The target was a bacterial DUF4258 domain-containing protein, possibly a single domain of a longer chain.

Target sequence: MIEYEFSEHAYDMLRERNIQEAWVELALEDPEKKQPKDDGMLHYIRSIEQHGGRYLRVVVNPDARPQRIVTVFFDRRVRRPQ

The starting binder was a nanobody (VHH): QVQLQESGGGLVQAGGSLRLSCVASGRDARIYRAVWFRQAPGKERKFVAAIVDGSTAYAESVKGRFTISRDNAKNTVHLQMNSLKPEDTAVYYCHSSAGDYRPRYWGKGTQVTVSS

Here is the predicted structure of the unmutated complex.
């Protein structure tokens, strides 16, 4: 089981963007897509039905202990997979 | 230090309902965050539902059928499971903590069996 913590910035983004913590839990535990990035970050992507099916992107530093949630936002550029 | 006890599992016919409970006991036994997972035989443990403070989220396979809720006065989280299907058969585990930076604990699990 992977443990996560929010960075201060990620907490600010939850409040600023009205993102529910349970939606972040859903994205981390039941992602639709997981994307390793060249900067070493891991992106978890999950549609949130309670928010119009919009795609939540959760950005994690997997090298921190516990792993650190760096930022969270709804990503309008995500298209549904075929 | 904290013990989680799941209850409410059992055998039920398809279309039926069960209500699972997860009760925290011991020092600092508050439930701030709780997640239900389930594990079918030979399968990986899968997310079912989460409640964090007051917000909720559900796996797509259970949405509309299951409801997670918290009773703050009793340090208890419930999972109301309606319209049960044979594919819901699994051991259900409660995973909870008293806060974002507090230790997380697992329950021992409760078996749910849904027959045709």

Residues are numbered sequentially along each chain, not by an antibody scheme. The site centered on a target helix bearing acidic E21, E25 and E29 beside nonpolar A22 and L26, with loop residues Q20, E49 and Q50 nearby. The nanobody met it with its three CDR loops and part of its framework. Nothing here was measured: all structures and binding effects were computed. Each mutant was compared with the parent sequence, meaning the best design up to that point.

## Mutant 1: Y32D

Y32 in the binder's CDR1 hydrogen-bonded to target E21. Swapping it for aspartate was computed to be unfavorable, and the parent sequence stayed. No reliable complex emerged, but the swap probably replaced a hydrogen bond with repulsion between two acids.

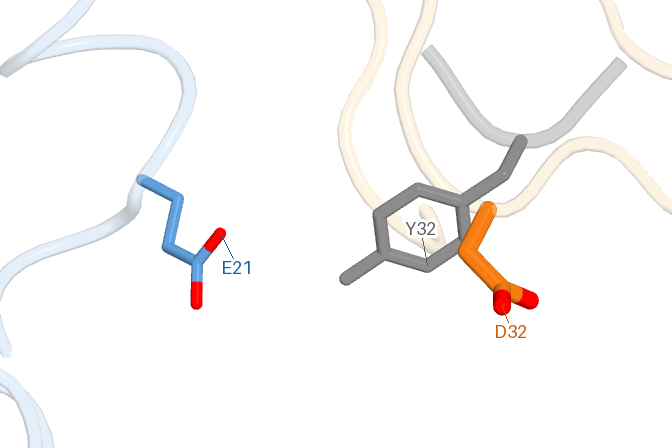
Y32D beside target E21, with the old side chain gray, the new one orange and target residues blue. In every panel, a dashed line is a polar contact in that particular model; the discussion ignores those that don't recur across predictions.

## Mutant 2: R33K/A57L/Y58W

R33 in CDR1 formed a salt bridge with target E25, while in CDR2, A57 rested against target A22 and L26, and Y58 grazed L26. The swaps brought a large predicted loss. The binder could not be placed with confidence. Crowding or lysine's shorter reach may have contributed, but no swap was isolated.

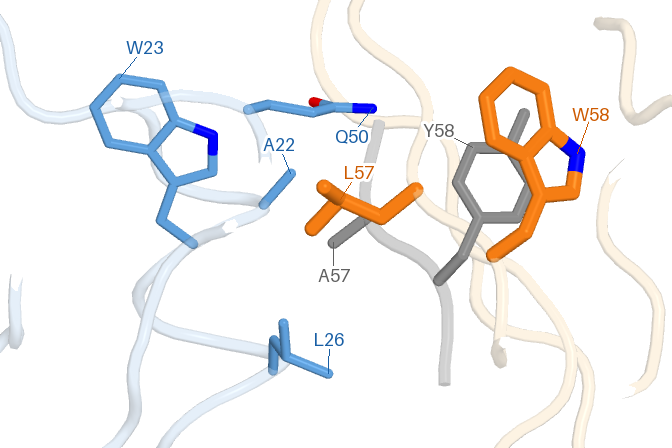
A57L/Y58W with target A22, W23, L26 and Q50.

## Mutant 3: D100S

D100 in CDR3 touched and hydrogen-bonded to target Y11, close to the like charge of target E21. With serine, predicted affinity rose, and this mutant became the parent sequence. S100 hydrogen-bonded to E21, suggesting that a neutral hydroxyl had turned a repulsive neighbor into a partner.

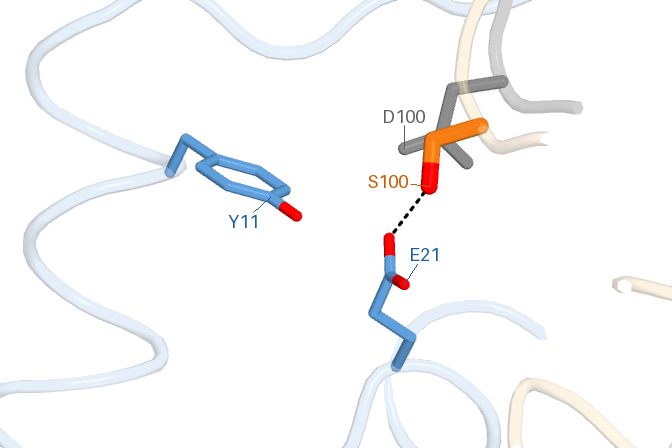
D100S with target Y11 and E21.

## Mutant 4: A57H

The methyl group of A57 in CDR2 lay against target A22 and L26. The histidine mutant was predicted to bind far worse. It had no dependable binding position, plausibly because a ring could not fit where alanine met the helix.

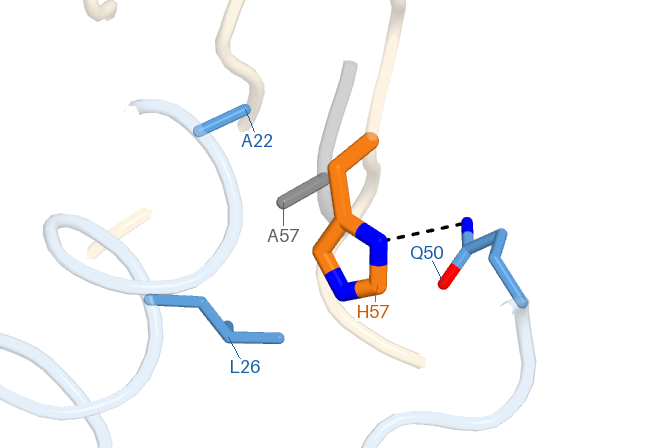
A57H with target A22, L26 and Q50.

## Mutant 5: P103R

P103 in CDR3 had no consistent contact with the target. Arginine here gave a predicted loss. It found no steady partner either, and binder S100 lost its hydrogen bond to target E21. Proline restricts the backbone, so it may have held the loop in a useful shape.

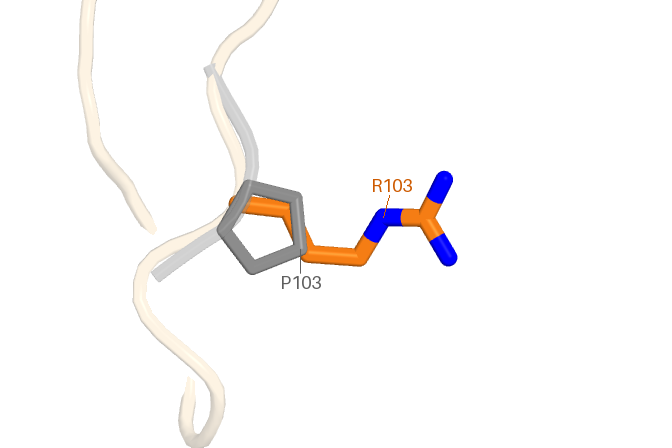
P103R, with no target residue near enough to be drawn.

## Mutant 6: R104Y

R104 in CDR3 made a salt bridge with target E3. Predicted affinity fell with tyrosine. Y104 hydrogen-bonded to target E25, while binder E60 lost a salt bridge with target R46. The new bond apparently did not repay the lost charge pairing.

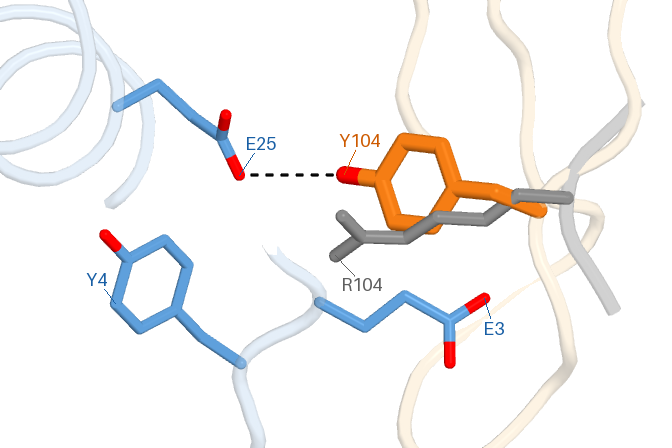
R104Y with target E3, Y4 and E25.

## Mutant 7: A34V/V52I/R104F

A34 in CDR1 had no steady target contact, V52 in CDR2 lay against target E21 and A22, and R104 paired with target E3. The combination was computed to be favorable, and all three swaps entered the parent sequence.

V34 still lacked a partner, I52 kept valine's neighbors, F104 brushed target Y4, and binder R102 gained contact with target P66. Isoleucine may have filled its space better, or V34 may have steadied the fold, but the credit could not be divided.

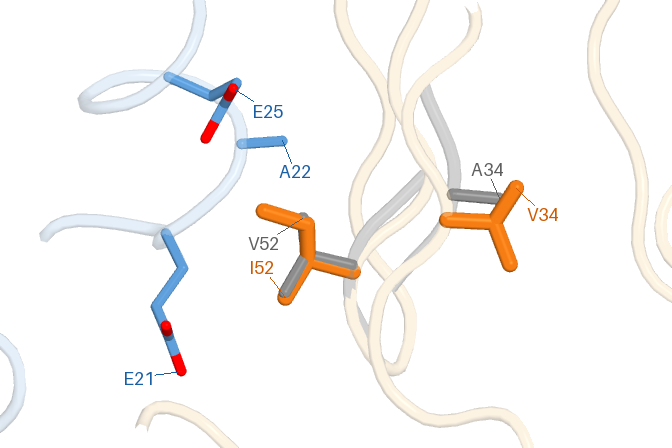
V52I/A34V with target E21, A22 and E25.

## Mutant 8: S100E

Binder S100 now touched target Y11 and hydrogen-bonded to target E21. The glutamate mutant was predicted to bind worse. E100 touched and hydrogen-bonded to Y11 but gave up the E21 bond. Like the original aspartate, it probably put negative charge too near E21.

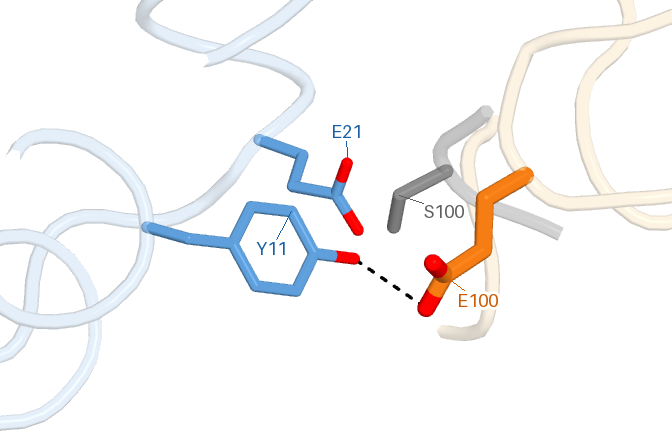
S100E with target Y11 and E21.

## Mutant 9: Y32D/I52L/Y58S

Binder Y32 touched and hydrogen-bonded to target E21, I52 met target E21 and A22, and Y58 skimmed target L26. Predicted affinity fell sharply. The modelled arrangement was uncertain. Y32D had been unfavorable alone in an earlier parent sequence, but the shares of the other swaps were unknown.

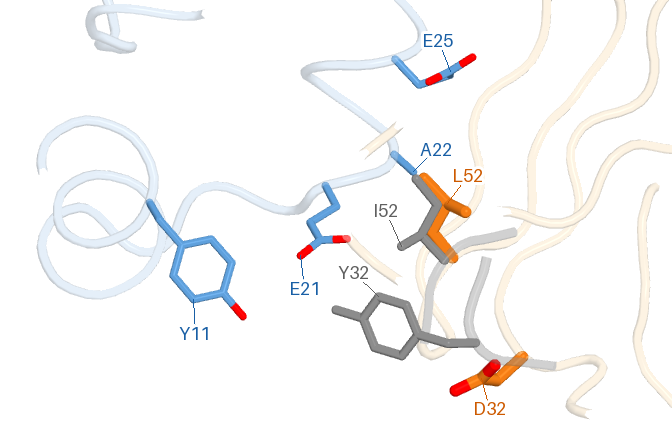
I52L/Y32D with target Y11, E21, A22 and E25.

## Mutant 10: I52F

I52 in CDR2 sat against target E21 and A22. Phenylalanine was computed to be strongly unfavorable. No trustworthy complex resulted, perhaps because the rigid ring was too bulky for a spot that accommodated valine and isoleucine.

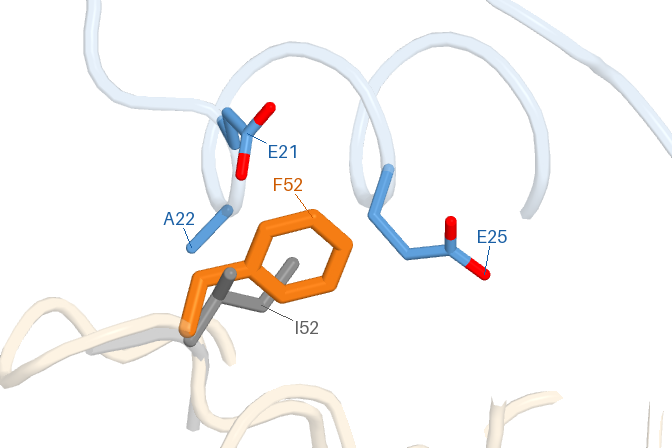
I52F with target E21, A22 and E25.

## Mutant 11: I52H

Histidine replaced the same isoleucine over target E21 and A22. A large predicted loss followed. The binder's placement was again unclear. Since both polar and nonpolar rings fared poorly, the position seemed to prefer a compact, branched shape.

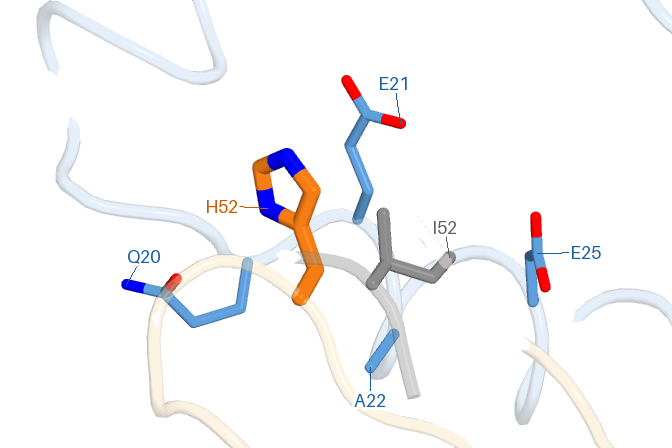
I52H with target Q20, E21, A22 and E25.

## Mutant 12: Y32H/A50N/A57S

All three binder positions faced the target helix: Y32 at E21, A50 at E25, and A57 at A22 and L26. This mutant was predicted to bind much worse. Its contacts could not be assigned reliably. Burying polar groups in place of the CDR2 alanines may have been costly, though Y32H could also have mattered.

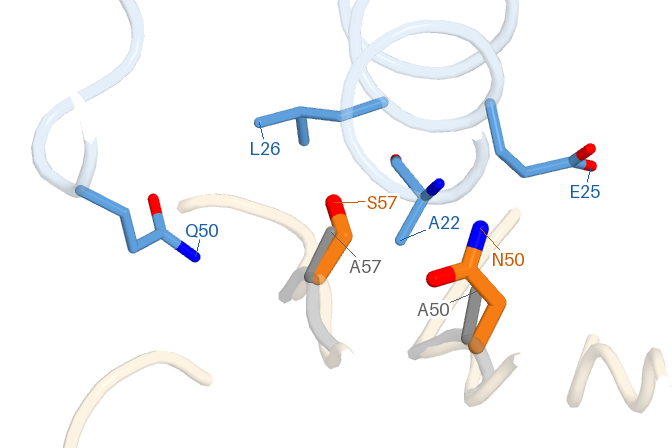
A57S/A50N laid onto the parent sequence's pose, with target A22, E25, L26 and Q50.

## Mutant 13: Y32S/A50L/T56N

Binder Y32 hydrogen-bonded to target E21, A50 touched target E25, and T56 made a backbone hydrogen bond to target Q50. Together, the swaps were computed to be highly unfavorable.

S32 had no steady contact, L50 spread across target A22, E25 and L26, and N56 kept the backbone bond. Binder R33 switched from target E25 to E21, and I52 moved the opposite way. Binder S55 stopped packing against target Q20, while F47 picked up target D30. Leucine's bulk or the missing tyrosine may have shifted the binder on the helix.

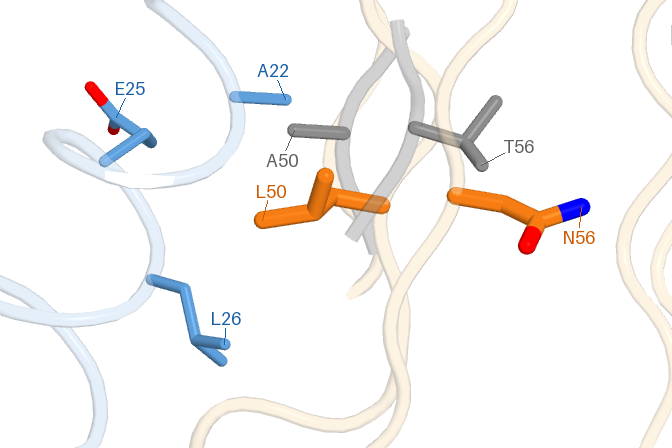
A50L/T56N with target A22, E25 and L26.

## Mutant 14: F104W

F104 in CDR3 only brushed target Y4. Tryptophan produced a predicted loss. W104 leaned on target E3, but binder Y32 lost its contacts with target E21, and R33 traded target E25 for E21. The larger ring seemed to gain an edge contact at the expense of central ones.

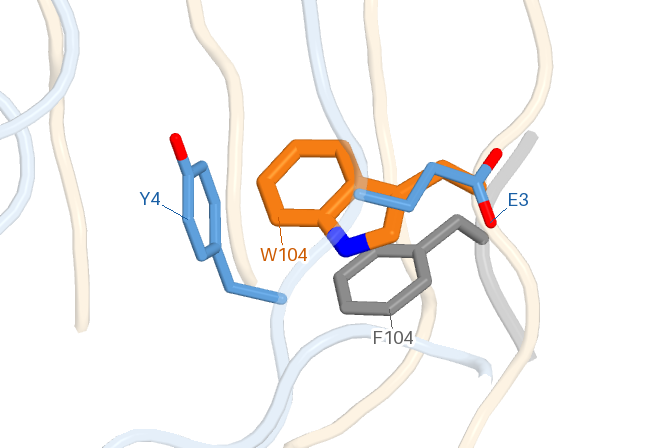
F104W with target E3 and Y4.

## Mutant 15: A98D

A98 in CDR3 made no lasting contact with the target. Aspartate gave a predicted gain and was carried into the parent sequence. D98 had no steady partner either, but binder Y101 gained a hydrogen bond to target E21 as S100 lost its own, and R102 left target P66. The loop may have rearranged, although these contacts did not clearly explain the gain.

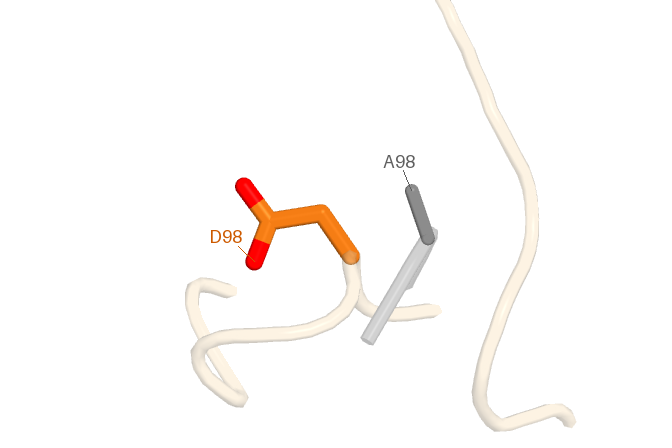
A98D, with no target residue near enough to be drawn.

## Mutant 16: R33Q

R33 in CDR1 formed the salt bridge with target E25. With glutamine, predicted affinity fell steeply. No convincing complex was found. A shorter, neutral side chain could not supply the charge pairing that probably anchored the binder.

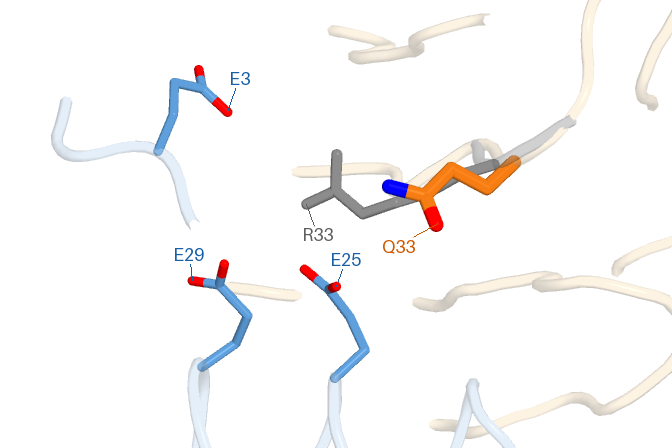
R33Q laid onto the parent sequence's pose, with target E3, E25 and E29.

## Mutant 17: R33P

Proline took the place of the same arginine opposite target E25. The predicted loss was large, and the binding geometry was unresolved. Besides removing the charge, proline may have distorted the backbone.

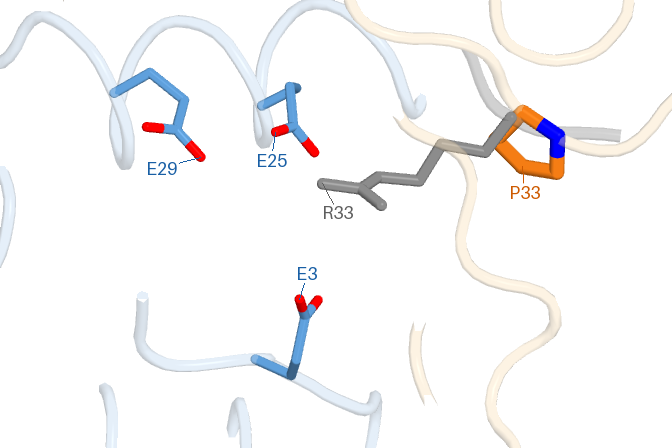
R33P laid onto the parent sequence's pose, with target E3, E25 and E29.

## Mutant 18: I52K/S55R/A59K

In CDR2, I52 covered target E21 and A22, S55 touched target Q20 and hydrogen-bonded to the A22 backbone, and A59 grazed target D30. The mutant was predicted to bind far worse and had no well-defined placement. Although the site was acidic, long positive side chains likely disrupted the close fit, with no single swap isolated as the cause.

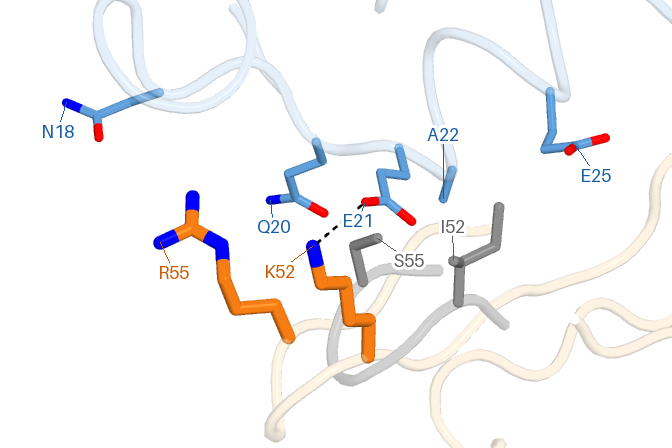
S55R/I52K with target N18, Q20, E21, A22 and E25.

## Mutant 19: S55K

Binder S55, beside target Q20 and bonded to the backbone of target A22, was changed alone. Lysine was computed to be very unfavorable. The complex was too uncertain to read, but lysine probably could not reproduce serine's short hydrogen bond near the start of the helix.

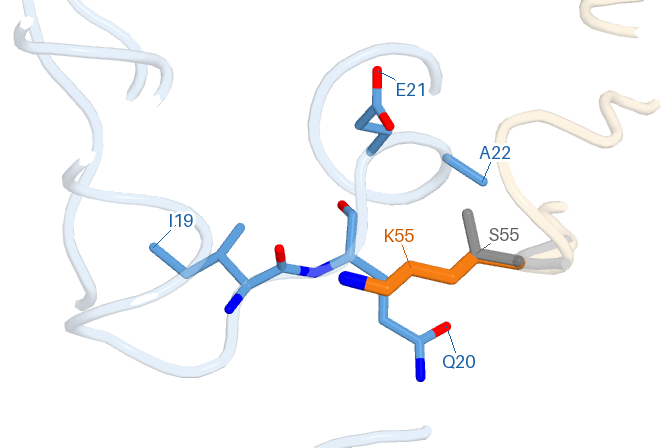
S55K laid onto the parent sequence's pose, with target I19, Q20, E21 and A22.

## The final design and what the predictions favored

The best design was mutant 15, carrying A34V/V52I/A98D/D100S/R104F. It was predicted to bind far better than the starting nanobody, and its interface was modelled with confidence.

Final sequence: QVQLQESGGGLVQAGGSLRLSCVASGRDARIYRVVWFRQAPGKERKFVAAIIDGSTAYAESVKGRFTISRDNAKNTVHLQMNSLKPEDTAVYYCHSSDGSYRPFYWGKGTQVTVSS

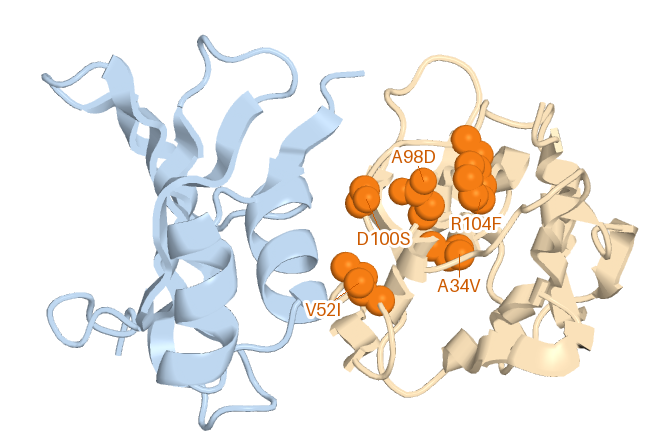
The whole final complex, with the target pale blue, the binder pale orange and side chains that differ from the start as orange spheres.

The predictions favored a binder that paired with the helix's acids and fitted closely over its nonpolar patch. That meant arginine at binder position 33 for target E25, and tyrosines at 32 and 101 hydrogen-bonding to target E21. In CDR2, it meant isoleucine or valine at 52, serine at 55 for the target A22 backbone, and alanine at 57 and probably 50. Framework F37 and F47 covered target E29, with F47 also on L26, though neither was varied.

In CDR3, the predictions favored serine at 100, proline at 103 and aspartate at 98, with phenylalanine preferred to tryptophan at 104. They argued against acids at binder positions 32 and 100 near target E21, rings at 52 or 57, a long positive side chain at 55, and removal of R33.